User: The target is co-chaperone protein p23 from Mesangiospermae.

Target sequence: MSRHPEVLWAQRSDKVYLTIALPDAKDVSVKCEQRGFFSFSATSAQGESFDFSLELFGSILPEGCRTKTGLRNIISLIQKEEKGWWKRLLKSEEKPAPYLKVDWNKWCDEDEESGCYCCKNL

Starting nanobody, numbered sequentially: QLQLVESGGGLVQAGGSMRLSCAASGTVSPEEMGWHRQAPGKQRELVAKISDDFTYYDDSVKGRFTISRDNTKNTVYLQMNSLKVEDTAVYYCAADEDDFRGNYYWGQGTQVTVSS

The predicted pose of the binder on its target:
């Protein structure tokens, strides 16, 4: 049956990044719904099915959602409908599933957002 | 390396109009460009942004501001109409070379002052 990939997340005031750790994925399908539903499915190089669905903290803009499939990861960029920092990724306050983890490479605290942008090398 | 140069700011009376420009220098075409503003004593906030298939406006500026982009010049514009005193701020251009990486480049900012 279907498995859950490891999913790393980070946010900004206007967007959410999801990095889905599934190498050489095929048949990638992503669906974003305005109410904050995000659905993912794909097939691994070995033919194994992977999927997950998230109910996000806030509403999103499906027309601004973008996905890039790389060799090691699939990255989805999700546009928030209203700018602002979410207190958590998911609408539910319950403990999130173990496959869902913080993306430390993209992580930025709310009070440091300008600094993260200003700290770009170069 | 990406550098951003803003222009077009200044002093304007309430109800007036102003157009800001931001040119990205270099050979790289940024995927997303936009404008943020910072009023005295407040945090920098997103005003508007644009990419090839997506445009966003903060609610406070919808219907009054229009963002547009000339990809042949890597330049973004912000047409600001019906300006209000609360629009007074330093306006910063921002660009993201690869918006999946989460890193932005910032301009130096241009002052917009709206007098009553």
């Amino acid at each position: 049956m279907s498995r859950h990939p490891e999913v790393l997340w980070a946010q900004r005031s206007d967007k959410v990044y999801l990095t889905i750790a599934l190498p050489d994925a095929k048949d990638v399908s992503v669906k974003c719904e305005q109410r904050g539903f995000f659905s993912f499915s794909a097939t691994s190089a070995q033919g194994e099915s992977f999927d997950f669905s998230l109910e996000l903290f806030g509403s999103i803009l499906p027309e601004g959602c973008r996905t890039k499939t790389g060799l090691r990861n699939i990255i989805s960029l999700i546009q928030k409908e209203e700018k602002g920092w979410w207190k958590r990724l998911l609408k539910s306050e319950e403990k999130p599933a173990p496959y869902l983890k913080v993306d430390w490479n993209k992580w930025c605290d709310e009070d440091e957002e300008s600094g993260c942008y200003c700290c770009k090398n170069l | 390396q990406l550098q951003l140069v803003e222009s077009g700011g200044g002093l304007v009376q309430a109800g007036g109009s102003m157009r800001l420009s931001c040119a990205a220098s270099g050979t790289v075409s940024p995927e997303e460009m936009g404008w943020h503003r910072q009023a005295p004593g407040k945090q920098r906030e997103l005003v508007a942004k644009i990419s090839d298939d997506f445009t966003y406006y903060d609610d406070s500026v919808k219907g009054r501001f229009t963002i547009s982009r000339d990809n042949t010049k890597n330049t973004v514009y912000l047409q600001m109409n019906s300006l209000k005193v609360e629009d007074t701020a330093v306006y910063y251009c921002a660009a993201d070379e690869d918006d999946f990486r989460g890193n932005y480049y910032w301009g130096q900012g241009t002052q917009v002052t709206v007098s009553s």

Advisor: All structures and binding outcomes here are computed predictions, not measurements.

User: Would F54S with F100R help or hurt the interaction?

Advisor: Hurt, and badly, by prediction. In the parent, CDR2's Phe54 rests against target Leu61, Glu63, Gly64 and Gln79, while CDR3's Phe100 covers target Arg66, Thr67, Lys68, Ile75 and Leu77. Without both rings, no reliable complex emerges, though the blame can't be divided.

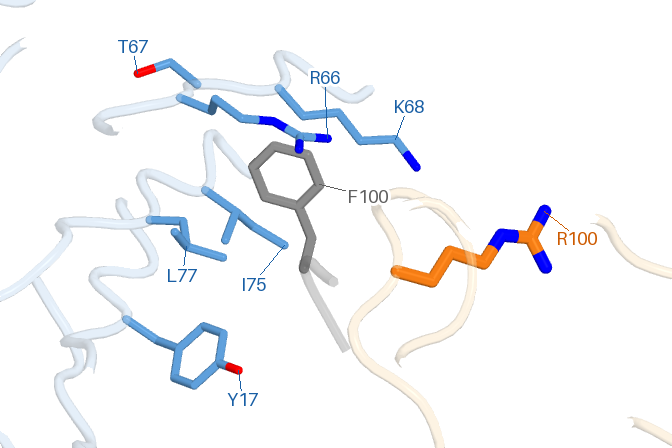
F100R on the parent's pose near target Arg66, Lys68 and Ile75, with the old side chain gray, the new orange and target residues blue. Each close-up shows one of several predicted models, with close polar atoms joined by dashes; the text follows the consensus of the predictions, so the two can differ.

User: Would you keep or drop K49Q with D53Y?

Advisor: Drop it; predicted binding suffers greatly, with no dependable placement. In CDR2, Lys49 forms a salt bridge with target Asp14 and a hydrogen bond to Gln79, whereas binder Asp53 only grazes target Glu63. Losing the lysine is plausibly the larger cost.

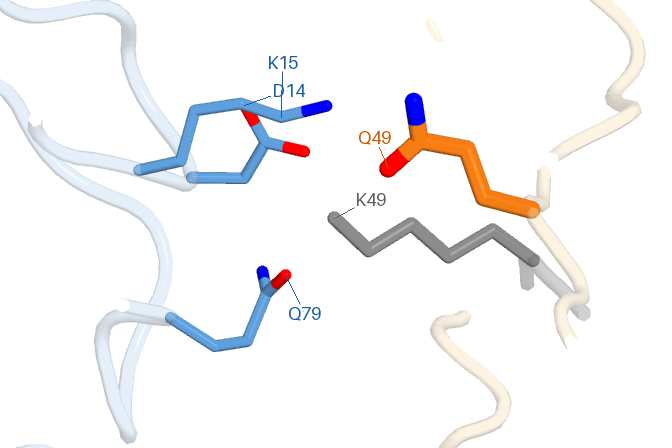
K49Q near target Asp14, Lys15 and Gln79.

User: Will S51R with F54M let the binder engage more strongly?

Advisor: No, less strongly in the model. CDR2's Ser51 hardly reaches target Arg66; arginine hydrogen-bonds to the target's Gly64 backbone but presses a like charge against Arg66. Binder Met54 keeps target Glu63 and Gly64 while losing Leu61 and Gln79. Either substitution could hurt.

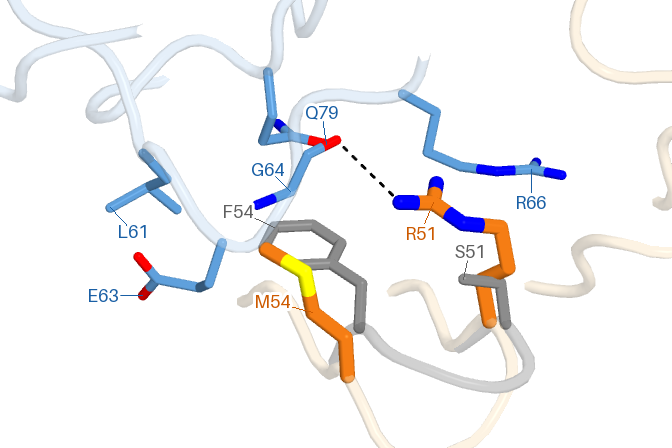
F54M and S51R near target Leu61, Gly64, Arg66 and Gln79.

User: How would N103D with Y104W change engagement?

Advisor: It leaves predicted engagement about unchanged. In CDR3, Asp103 turns a faint contact with target Lys120 into a salt bridge, while Trp104 gives up tyrosine's hydrogen bond to target Lys15 and packing against Tyr117. Gain and loss may cancel.

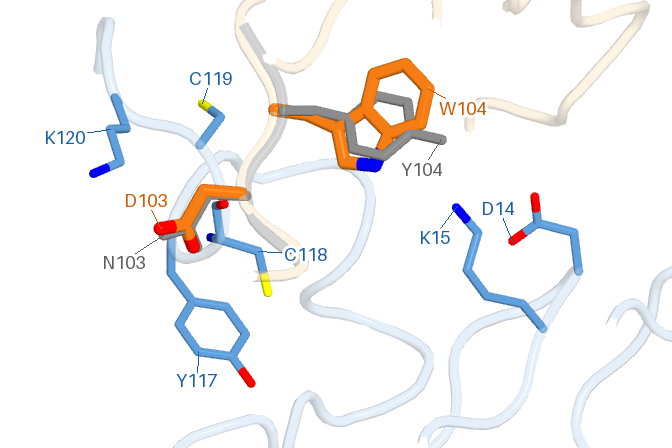
Y104W and N103D near target Lys15, Tyr117 and Lys120.

User: Is D99I with Y104E deleterious to binding?

Advisor: No; this candidate is predicted to be highly advantageous and becomes the parent. CDR3's Ile99 lies against target Arg66 and Leu77, giving up aspartate's salt bridge to Arg66 and backbone hydrogen bond to Tyr17. A hydrophobic side chain may better suit leucine and arginine's carbon stem. Binder Glu104 bridges to target Lys15 but loses Tyr117 and sits near acidic Asp14 and Glu113. This comparison can't credit either substitution alone.

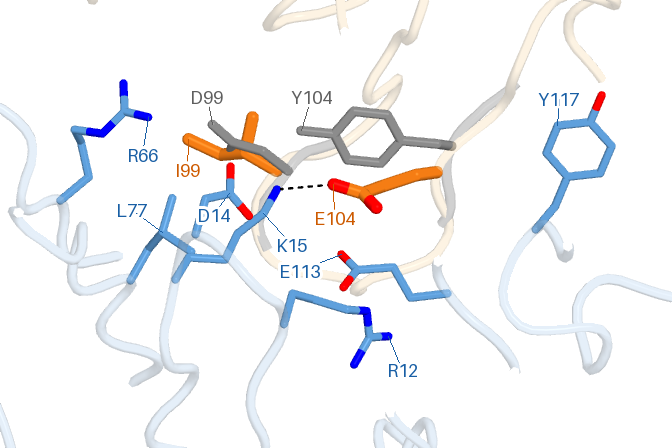
Y104E and D99I near target Lys15, Arg66, Leu77 and Tyr117.

User: If S51D with D58Q were built, would it beat the parent?

Advisor: Probably not; it is expected to fall short. Binder Asp51 gains a salt bridge to target Arg66, but CDR2's Gln58 replaces the bridge to target Lys83 with a hydrogen bond. The lost charge pair may matter more than the new one.

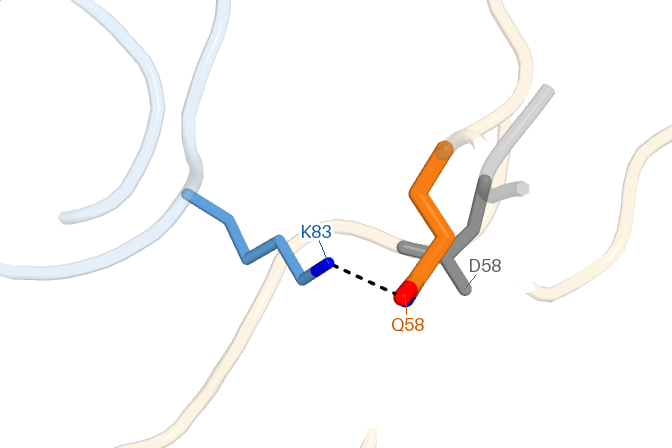
D58Q beside target Lys83.

User: Would S51E with D96T help or hurt?

Advisor: Help, the model says, so both carry forward. Binder Glu51 reaches target Arg66 for a salt bridge, while CDR3's Thr96 loses aspartate's bridge to target Lys15 and makes no lasting contact. The binder also shifts, its Tyr56 gaining a hydrogen bond to the target's Lys83 backbone, so the benefit may involve the overall fit.

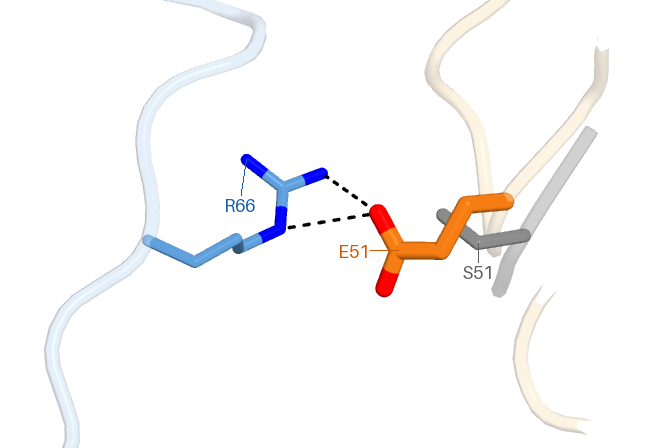
S51E beside target Arg66.

User: Would you keep or drop Y56L?

Advisor: Drop it; computed binding suffers severely. CDR2's Tyr56 leans on target Leu61 and hydrogen-bonds to the backbone at Glu81 and Lys83. Leucine, shorter and without a hydroxyl, meets only target Gln79, suggesting that reach and hydrogen bonding matter here.

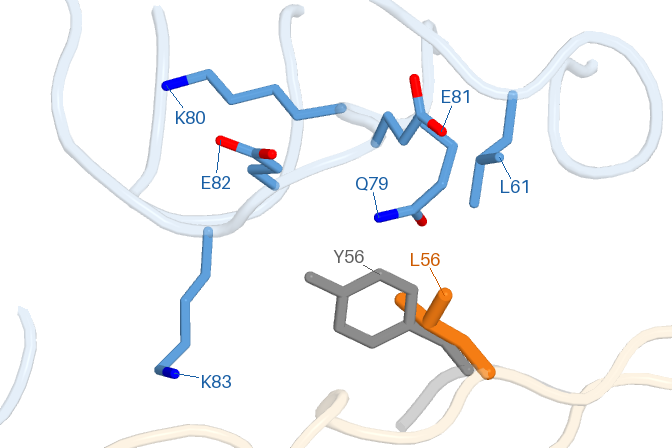
Y56L near target Leu61, Gln79, Glu81 and Lys83.

User: Will F54V let the binder engage more strongly?

Advisor: No, far less strongly by prediction, with no trustworthy complex. Valine is probably too small to cover the target patch of Leu61, Glu63, Gly64 and Gln79 as the ring does.

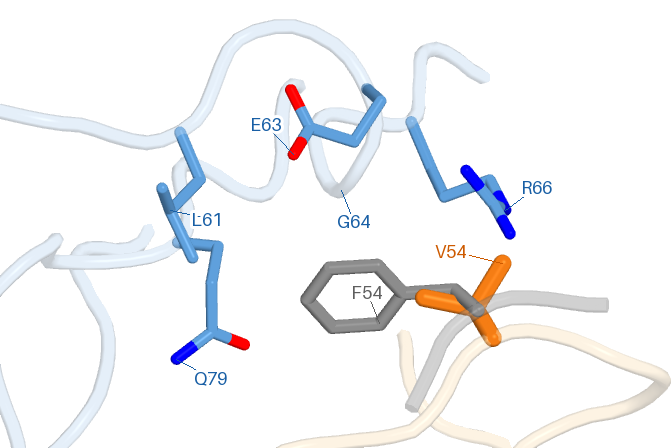
F54V near target Leu61, Glu63, Gly64 and Gln79.

User: How would F54I with F100V change engagement?

Advisor: It sharply weakens modelled engagement, leaving the binder's position uncertain. Both side chains stay hydrophobic, so the target surfaces around Gly64 and Ile75 may need the flat shape that branched residues lack.

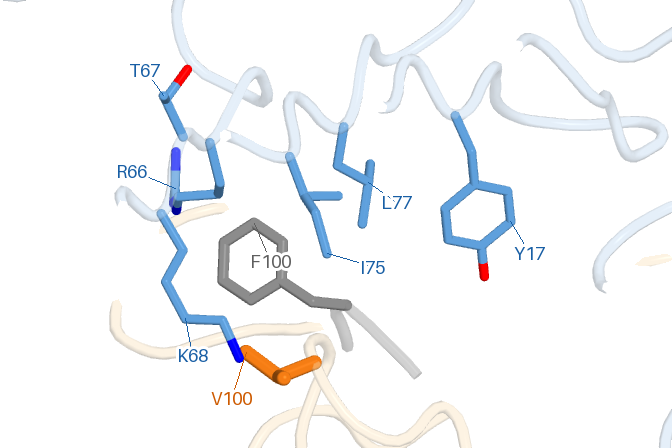
F100V on the parent's pose near target Arg66, Lys68 and Ile75.

User: Is E51Y with G102Y deleterious?

Advisor: No, it is predicted to be neutral, and the parent stays. Binder Tyr51 trades the salt bridge to target Arg66 for packing there and hydrogen bonds to Gln79 and the Gly64 backbone. CDR3's Tyr102 lies against target Arg12, Tyr17, Cys118 and Cys119, where glycine made little contact. More contact doesn't ensure improvement.

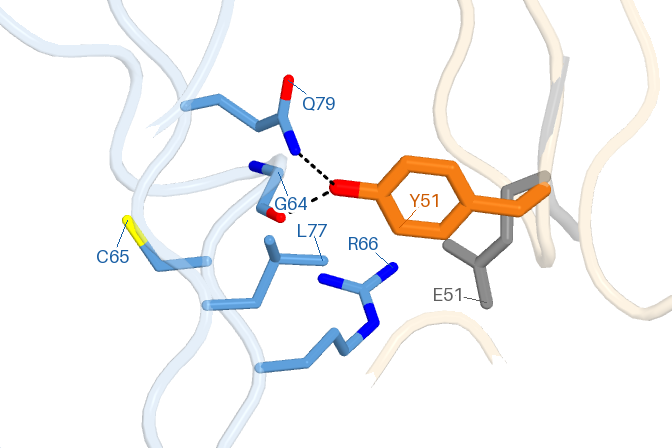
E51Y near target Gly64, Arg66 and Gln79.

User: If G102S were built, would it beat the parent?

Advisor: Probably not; they're predicted to be even, so glycine stays. Both residues merely skim the target around Tyr17 and Leu122, suggesting a tolerant position.

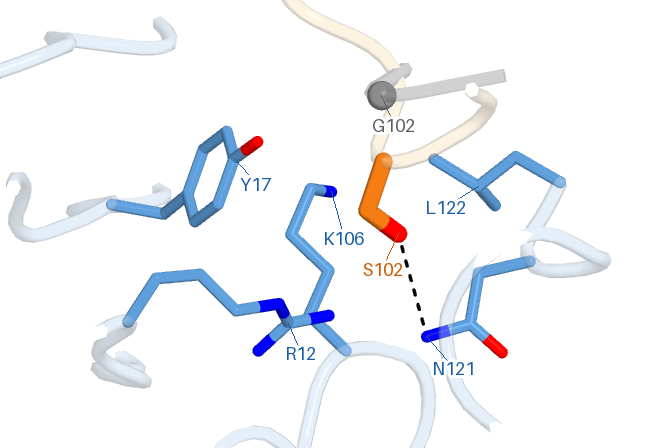
G102S near target Arg12, Tyr17, Lys106 and Leu122.

User: Would Y56N with D98E help or hurt?

Advisor: Hurt greatly, according to the model, which can't place this candidate reliably. Asparagine probably can't span tyrosine's contacts from target Leu61 to Lys83. Lengthening CDR3's Asp98 might also disturb its salt bridge with target Lys68.

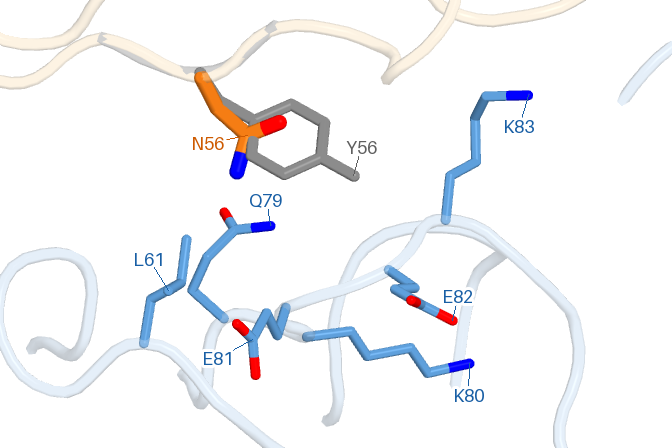
Y56N on the parent's pose near target Leu61, Glu81 and Lys83.

User: Would you keep or drop E32D with F100W?

Advisor: Drop it; predicted binding falls steeply, and no convincing arrangement appears. CDR1's Glu32 only brushes target Lys15, so the likelier cause is tryptophan being too bulky for phenylalanine's place beside target Lys68 and Ile75.

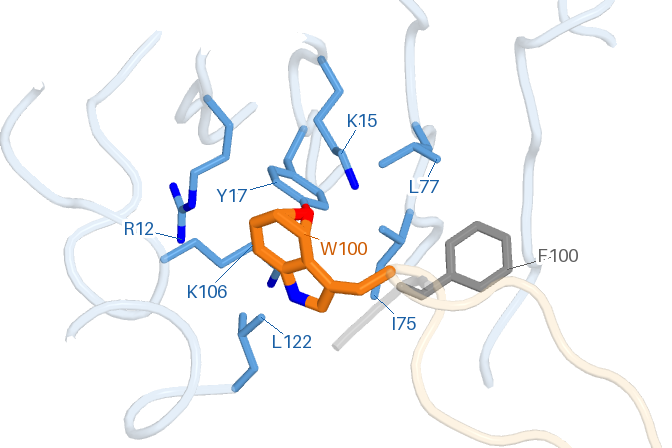
F100W near target Tyr17, Ile75, Leu77 and Lys106.

User: Will Y56R with D98E let the binder engage more strongly?

Advisor: No, much less strongly in the prediction. Binder Arg56 loses tyrosine's contacts and only grazes target Asp24 and Leu71, while binder Glu98 leaves target Lys68 for Leu122. Packing is lost elsewhere too, suggesting a displaced binder.

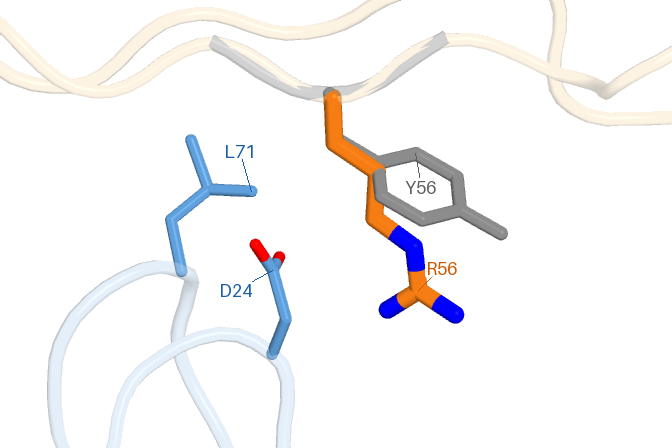
Y56R near target Asp24 and Leu71, with the parent laid onto the new pose.

User: How would F54Y change engagement?

Advisor: It weakens predicted engagement drastically, and the binder finds no settled position. Tyrosine adds just a hydroxyl, so the target site between Leu61 and Gln79 may lack room or a partner for it.

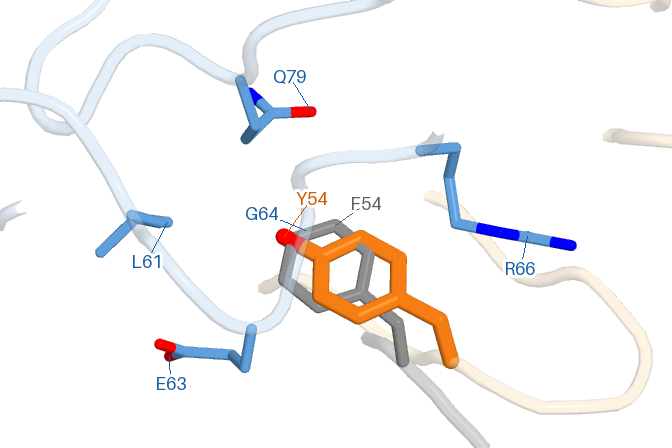
F54Y near target Leu61, Glu63, Gly64 and Gln79.

User: Is E104Y deleterious?

Advisor: No; it is predicted to be advantageous and is kept. In this parent, Glu104 simply rests against target Cys119. Restored tyrosine hydrogen-bonds to target Lys15, packs against Tyr117 and pairs with its backbone, and the binder's framework His36 and Trp106 also meet that target ring. This suggests D99I drove the earlier joint gain, though the background has since changed.

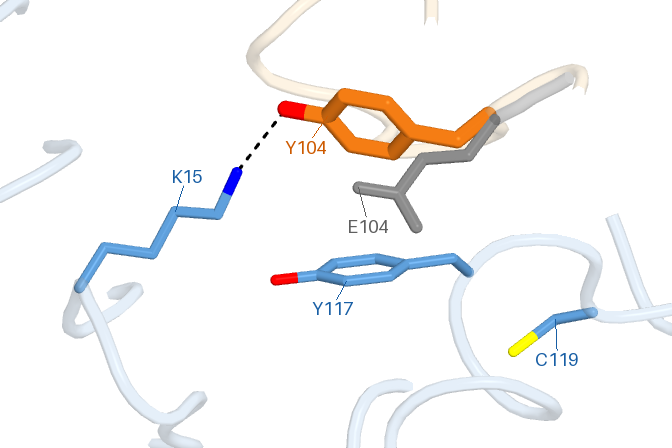
E104Y near target Lys15, Tyr117 and Cys119.

User: Which candidate is best overall?

Advisor: That one, predicted to bind far better than the start. It carries S51E, D96T and D99I.

Final sequence: QLQLVESGGGLVQAGGSMRLSCAASGTVSPEEMGWHRQAPGKQRELVAKIEDDFTYYDDSVKGRFTISRDNTKNTVYLQMNSLKVEDTAVYYCAATEDIFRGNYYWGQGTQVTVSS

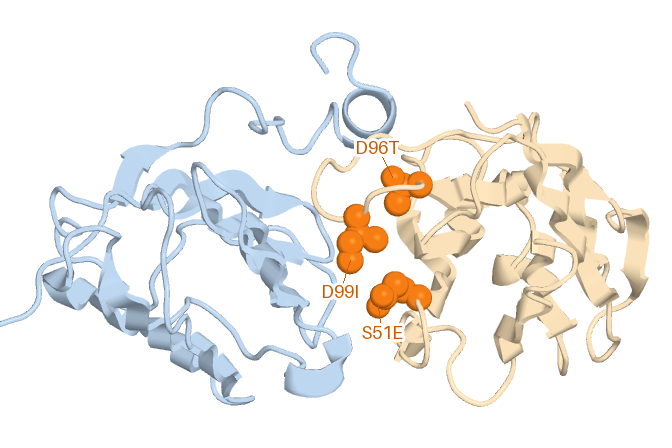
The final complex, with the target pale blue, the binder pale orange and side chains differing from the start as orange spheres.

User: What does this target want from a binder?

Advisor: The predictions favor specific aromatic residues on the binder: Phe54 against target Leu61 and Gly64, Tyr56 reaching the target's Lys83 backbone, and Tyr104 against target Tyr117. Single substitutions support all three. Paired substitutions also point to binder Phe100 and hydrophobic Ile99 over target Arg66, Ile75 and Leu77.

Around these, the favored design matches charges: binder Lys49, Glu51, Asp58 and Asp98 pair with target Asp14, Arg66, Lys83 and Lys68, respectively. Binder position 102 appears tolerant, and 51 may also accept tyrosine.

The predictions disfavor shrinking or enlarging either phenylalanine, replacing Tyr56 and, less certainly, neutralizing Lys49 or Asp58 or placing a positive charge beside target Arg66.